# Tuning a nanobody against an acyl carrier protein

The target was a putative acyl carrier protein from Corynebacterium durum, or possibly one domain of it. The site was largely helical, with a hydrophobic middle bordered by polar and acidic side chains and a few loop residues. The binder was a nanobody (VHH) of 124 residues.

Target sequence: MGEQHKATEQGPNAAVAQIIAKAAGVEAEDIGPEKRLVEDLGIDSLTAITLAVQLEQSTKVRIEESDAQMFRTVGDIYAFLSSRP

Starting nanobody: DVQLVESGGGLVQPGGSLRLSCAYSGSTWYIYRVDWYRQAPGKERELVAGIERNILGGADSTNYADSVKGRFTISRDSAKNTVYLQMNSLKPEDTAVYYCNALKLRWSGEDNYWGQGTQVTVSS

Nothing was measured in a lab: every structure and every effect on binding was a computed prediction. Residues are numbered sequentially along each chain, without an antibody numbering scheme. Each candidate was made by mutating the best design so far and was compared with it.

## CDR2 and the surface around the target's S45

The first candidate carried I55V in CDR2, which was predicted to diminish binding. The binder's I55 had packed against the target's A48 and I49 while its backbone hydrogen-bonded to the target's S45. Valine is also branched and hydrophobic but is one carbon shorter, so it may have filled this spot less well. The complex could not be modelled reliably, leaving its new contacts unknown.

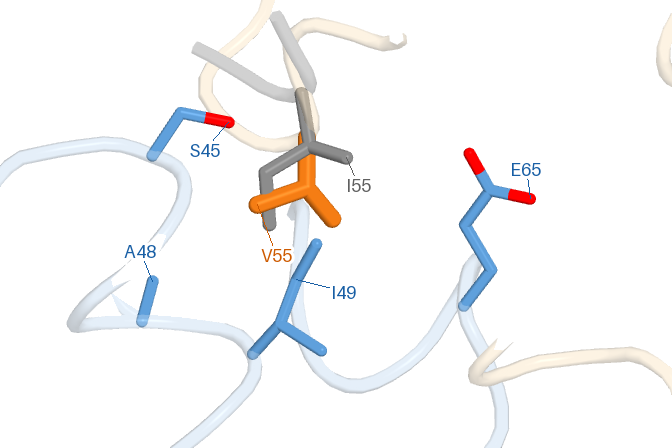
I55V near the target's S45, A48, I49 and E65, with the old side chain in gray, the new one in orange and target residues in blue. Here and below, any dashes link polar atoms that lie close in one sampled model; the text goes by what most predictions agree on, which may be fewer bonds.

For L56N in CDR2 together with R106N in CDR3, the predicted effect was negative. The binder's L56 had rested on the target's V38, D44 and S45, whereas its R106 only grazed the target's V53. Replacing leucine with a polar amide could have cost nonpolar contact, but no dependable structure emerged and neither mutation was tested alone.

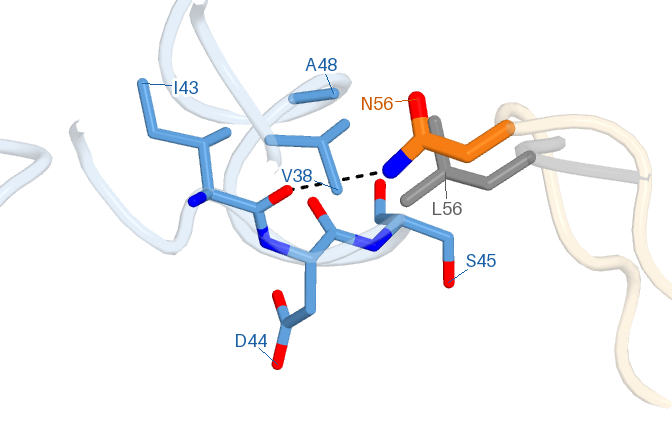
L56N beside the target's V38, I43, D44, S45 and A48.

Pairing L56K with L105F was also predicted to diminish binding. Lysine put a charge where leucine had met the target's V38. In CDR3, a rigid ring replaced the leucine lying on the target's L46 and I49. Either might have fitted poorly, and the binder's placement was too uncertain to tell.

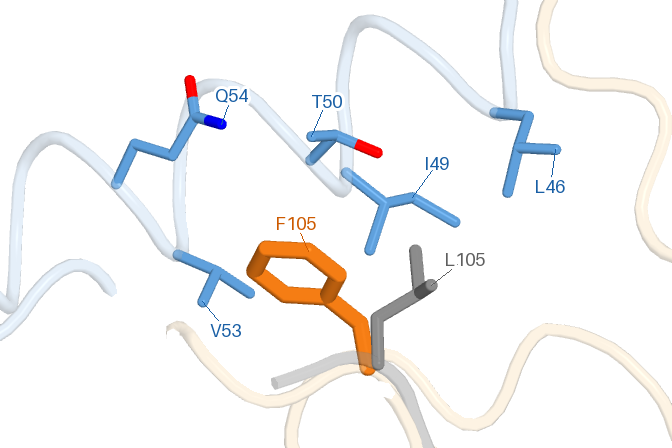
L105F, laid onto the earlier design's pose, with the target's L46, I49, T50, V53 and Q54.

I55H, tried alone, had a negative predicted effect. Histidine is flat and polar, plausibly a poor substitute for isoleucine against the target's nonpolar A48 and I49. As with valine, no trustworthy arrangement of the two chains was found.

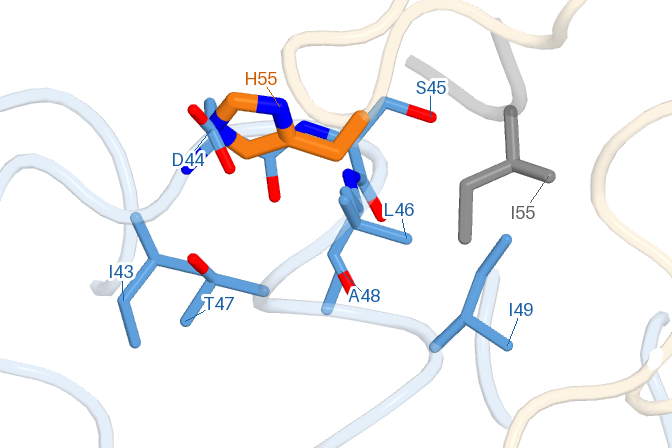
I55H, laid onto the earlier design's pose, among the target's residues I43 to I49.

The next candidate combined Y32M in CDR1 with L56K, and binding was predicted to diminish. The binder's Y32 had leaned on the target's L46, and methionine replaced that ring with a flexible chain. The resulting geometry was unresolved. Every change to the binder's L56 had accompanied a setback, which suggested keeping leucine, though each had come with a second mutation.

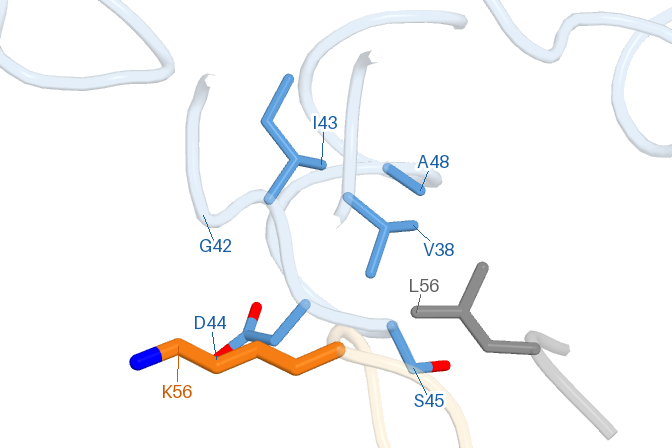
L56K, laid onto the earlier design's pose, with the target's V38, G42, I43, D44, S45 and A48.

## CDR1 and the target's acidic border

Y32F with R53Q was predicted to diminish binding. Phenylalanine retained the ring that had touched the target's L46 and dropped only its hydroxyl. Glutamine removed the charge of the binder's R53, a CDR2 residue that had formed a salt bridge with the target's E65 and packed against its I49. Losing that charge pair was a plausible cause, though the mutations were not separated and the complex remained uncertain.

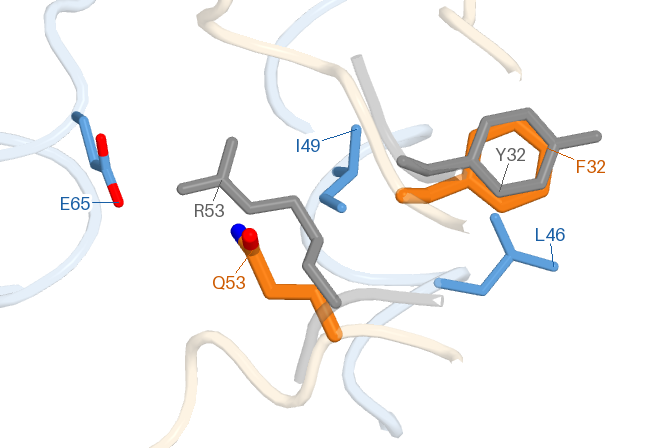
R53Q and Y32F with the target's L46, I49 and E65.

A negative effect was likewise predicted for Y30S with R106M. In CDR1, the binder's Y30 had covered the target's A52 and V53 and hydrogen-bonded to its E56. Serine has a hydroxyl but little of tyrosine's reach or surface. Methionine, meanwhile, removed a charge at the fringe of the interface. There was no reliable structure to show which mattered.

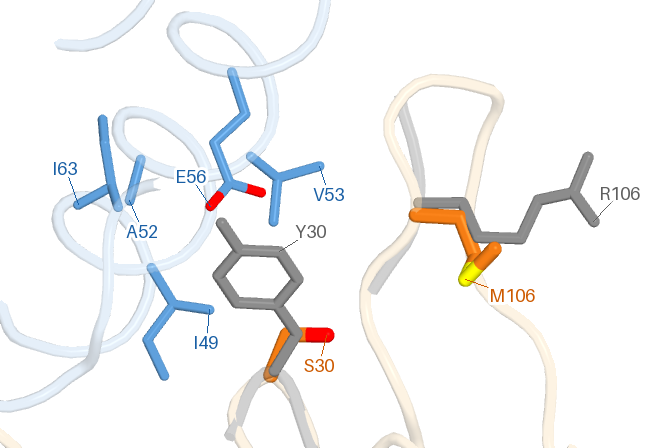
Y30S and R106M with the target's I49, A52, V53, E56 and I63.

The candidate bearing Y30F and N54R was predicted to diminish binding too. Phenylalanine kept the ring but could not hydrogen-bond to the target's E56. Arginine brought bulk and charge into CDR2, where the binder's N54 had only brushed the target's S45. With both changes present and the docking uncertain, the missing hydroxyl could not be singled out.

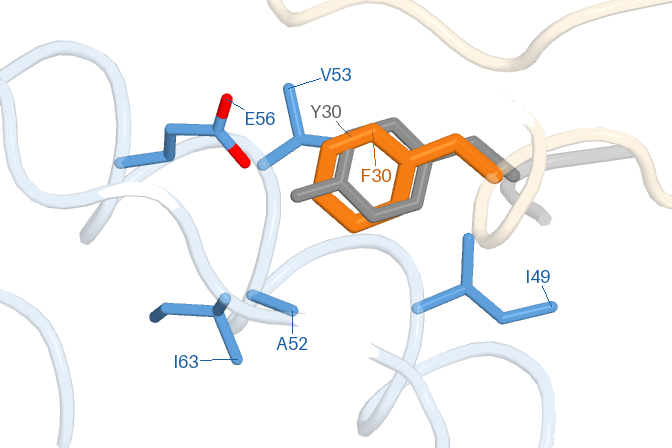
Y30F beside the target's I49, A52, V53, E56 and I63.

When Y30N was joined by E52P, the predicted effect was negative. Asparagine offered less surface than tyrosine to the target's V53. The binder's E52 had made only marginal contact with the target's L46, but proline restricts the backbone and might have reshaped CDR2. No convincing complex was available to check either idea.

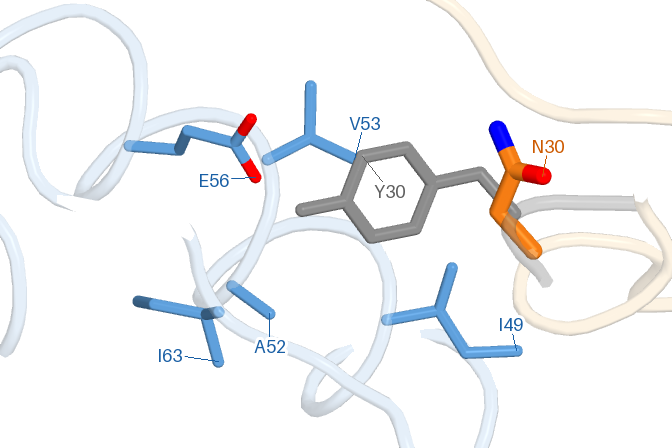
Y30N near the target's I49, A52, V53, E56 and I63.

Y30N returned alongside R53K, and this pair was predicted to diminish binding. Lysine preserved the positive charge facing the target's E65, but it is shorter than arginine and lacks its flat, multi-donor tip. Either that difference or the lost CDR1 ring could have mattered, and the placement was again unclear. The starting nanobody remained the best design so far.

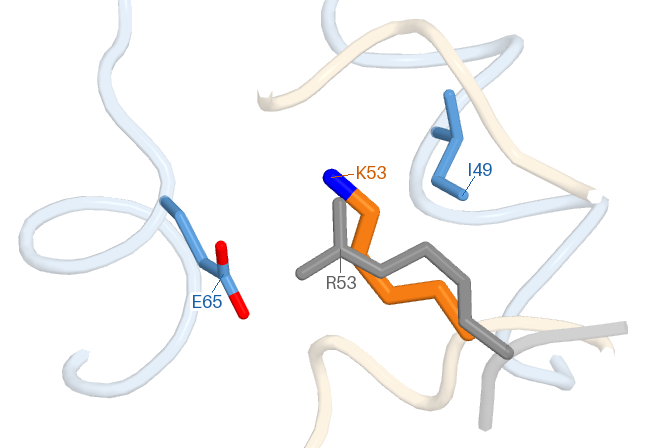
R53K with the target's I49 and E65.

## Around the target's S45, L46 and V53

N54D with R106K left predicted binding about unchanged. The new aspartate settled against the target's S45, and the lysine skimmed the target's V53 as arginine had. Elsewhere, the binder's R53 lost its packing on the target's I49, and the binder's L56 came away from the target's V38. These peripheral positions seemed to tolerate mild changes without profiting from them, and the pair was not kept.

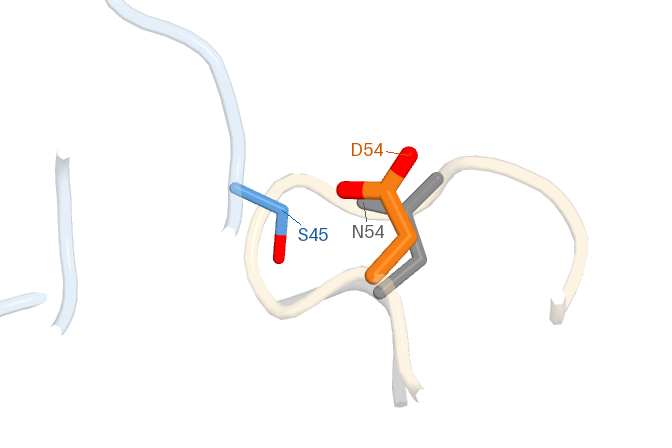
N54D next to the target's S45.

Y32H combined with E52N was predicted to boost binding. The smaller histidine ring still lay on the target's L46, while the new asparagine made no lasting contact with the target. Packing was actually lost between the binder's R53, L56 and W107 and the target's I49, V38 and Q54, respectively, so the contacts did not explain the gain. Removing a negative charge near an acidic target may have helped, but neither mutation was isolated. Both were carried forward.

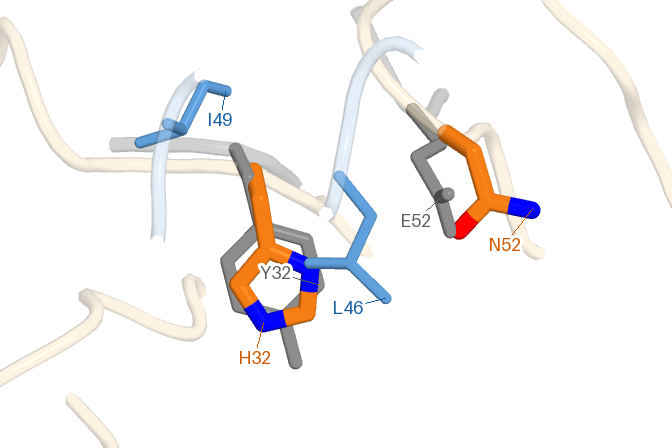
Y32H and E52N with the target's L46 and I49.

For Y30H with L105I, the predicted effect was positive. In the best design so far, the binder's Y30 had touched the target's I49, A52 and V53 and hydrogen-bonded to its E56. Histidine held on to only I49 and V53, so that hydrogen bond was evidently dispensable in this setting. Isoleucine covered the target's L46, I49 and T50, just as leucine had by then. A better fit of either side chain on this hydrophobic stretch was possible, though the contacts did not reveal one. Both mutations were kept.

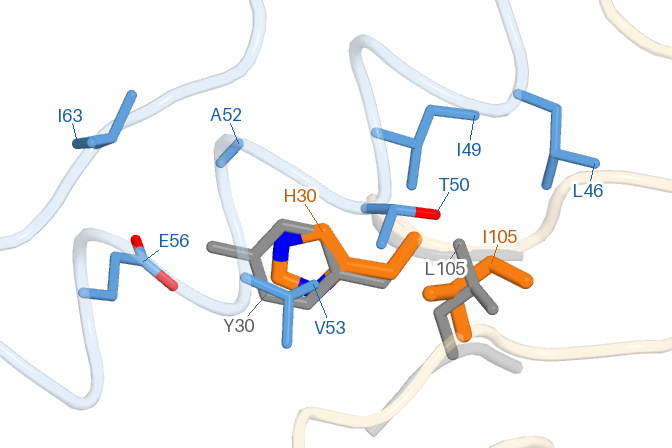
Y30H and L105I with the target's L46, I49, T50, A52, V53, E56 and I63.

## The aromatic flanks in CDR1 and CDR3

W29F in CDR1 was predicted to diminish binding sharply. The binder's W29 had packed against the target's E64, E65 and A68 and hydrogen-bonded to the backbone of its I63. Phenylalanine stayed on E64 and E65 and touched the target's A52, but lost both A68 and the hydrogen bond. It has a smaller ring and no NH donor, so the size and polar anchor of tryptophan probably counted here. Tryptophan was retained.

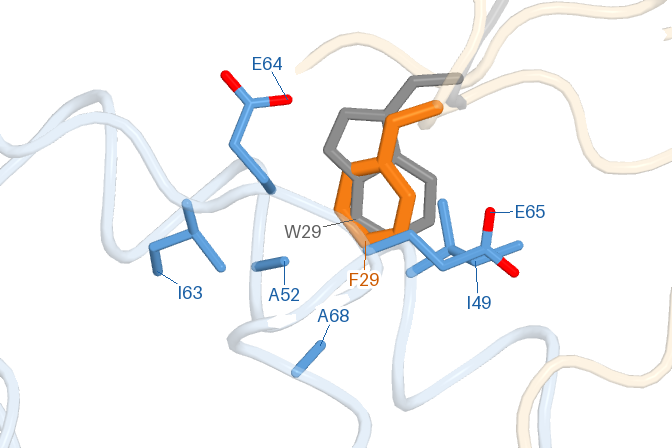
W29F among the target's I49, A52, I63, E64, E65 and A68.

W107Y in CDR3 was predicted to boost binding. By this point the binder's W107 rested only on the target's Q57. Tyrosine kept that contact, packed against the target's Q54 and gained a backbone hydrogen bond with it. The slimmer ring may have let the loop sit closer to the helix. Because this was a single mutation, the gain could be assigned to it, and it joined the best design so far.

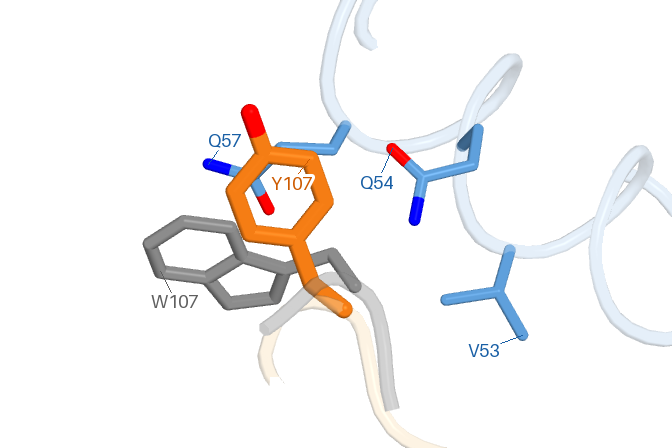
W107Y beside the target's V53, Q54 and Q57.

## Where CDR1 and CDR2 meet the target's helix

The predicted effect of H32I was negative. Histidine had touched only the target's L46, whereas isoleucine also reached its S45 and I49, and the binder's N54 gained a hydrogen bond to S45. However, backbone hydrogen bonds present in the best design so far disappeared, between the binder's R53 and the target's S45 and between the binder's I55 and the target's Q69. The branched side chain may have nudged CDR2 out of position, so that extra local packing came at a net cost. Histidine stayed.

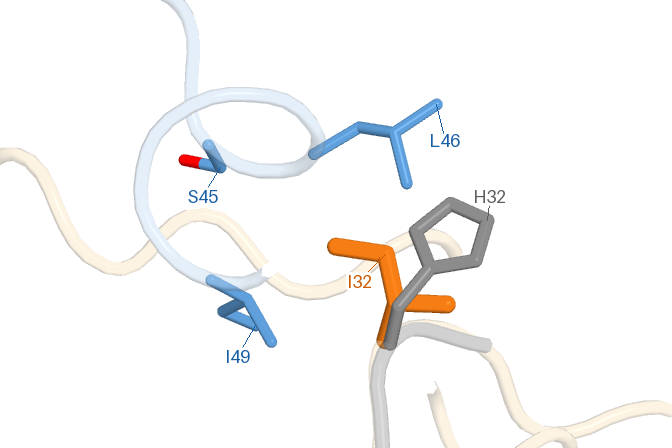
H32I with the target's S45, L46 and I49.

H32Y together with I55G was predicted to diminish binding greatly. The first mutation restored the original tyrosine at the position facing the target's L46. The second removed the side chain that lay on the target's S45, A48 and I49, and loosened a backbone that hydrogen-bonded to its S45 and Q69. No credible complex was obtained. Glycine was the likelier culprit given the earlier results at that position, but the reversion could have contributed.

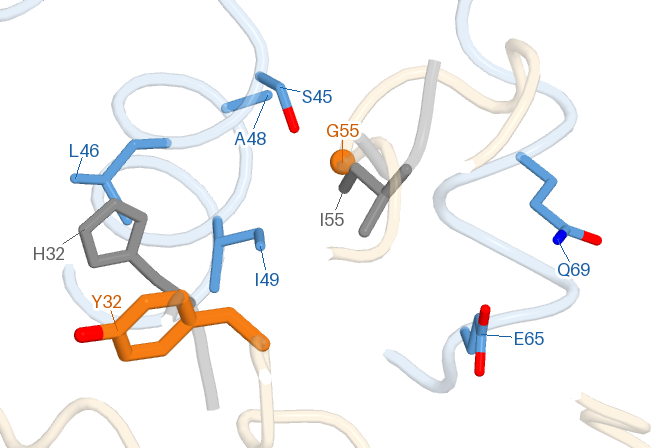
I55G and H32Y with the target's S45, L46, A48, I49, E65 and Q69.

I55E alone had a strongly negative predicted effect. It put a carboxylate where isoleucine had covered the target's A48 and I49, with the target's acidic E65 nearby. Burying that charge would be costly and repulsion might have added to it, although the complex was too uncertain to confirm this. The mutation was discarded.

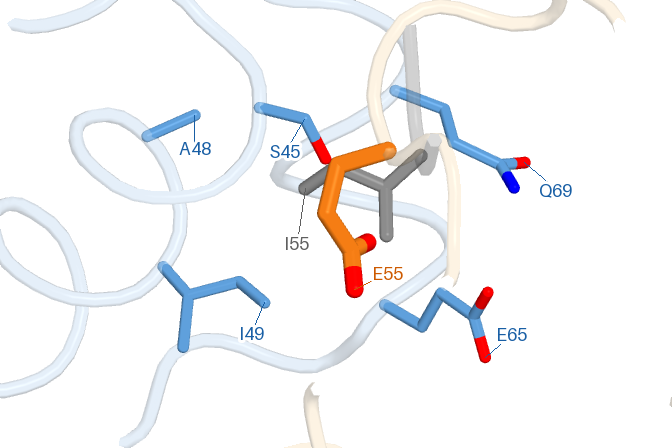
I55E near the target's S45, A48, I49, E65 and Q69.

## The interface as a whole

The best design overall carried Y30H, Y32H, E52N, L105I and W107Y. It was predicted to bind far better than the starting nanobody, and its interface was modelled with confidence.

Final nanobody: DVQLVESGGGLVQPGGSLRLSCAYSGSTWHIHRVDWYRQAPGKERELVAGINRNILGGADSTNYADSVKGRFTISRDSAKNTVYLQMNSLKPEDTAVYYCNALKIRYSGEDNYWGQGTQVTVSS

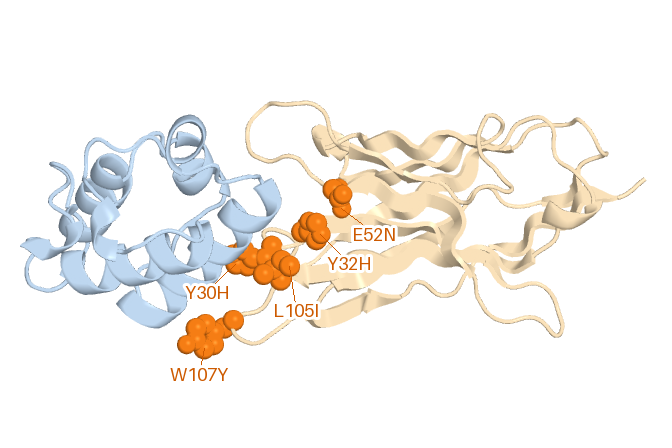
The whole final complex, with the target in pale blue, the binder in pale orange and side chains that differ from the start as orange spheres.

The clearest preferences in the predictions were for the binder's W29 and I55. Position 29 favored a large ring able to donate a hydrogen bond to the backbone of the target's I63. Position 55 favored isoleucine on the target's A48 and I49, with its backbone bonded to S45 and Q69. Position 107 favored tyrosine over tryptophan against the target's Q54 and Q57.

Paired mutations gave weaker evidence for the rest. The predictions favored compact histidine rings at binder positions 30 and 32 and isoleucine at 105, together covering the target's L46, I49, T50 and V53, with neutral asparagine at binder position 52. They also supported keeping the binder's R53 opposite the target's E65 and the binder's L56 against the target's D44 and S45.

The changes to avoid, by these predictions, were a smaller, polar or charged residue at binder position 55, phenylalanine at 29, and added packing at 32 that came at the expense of CDR2's backbone hydrogen bonds.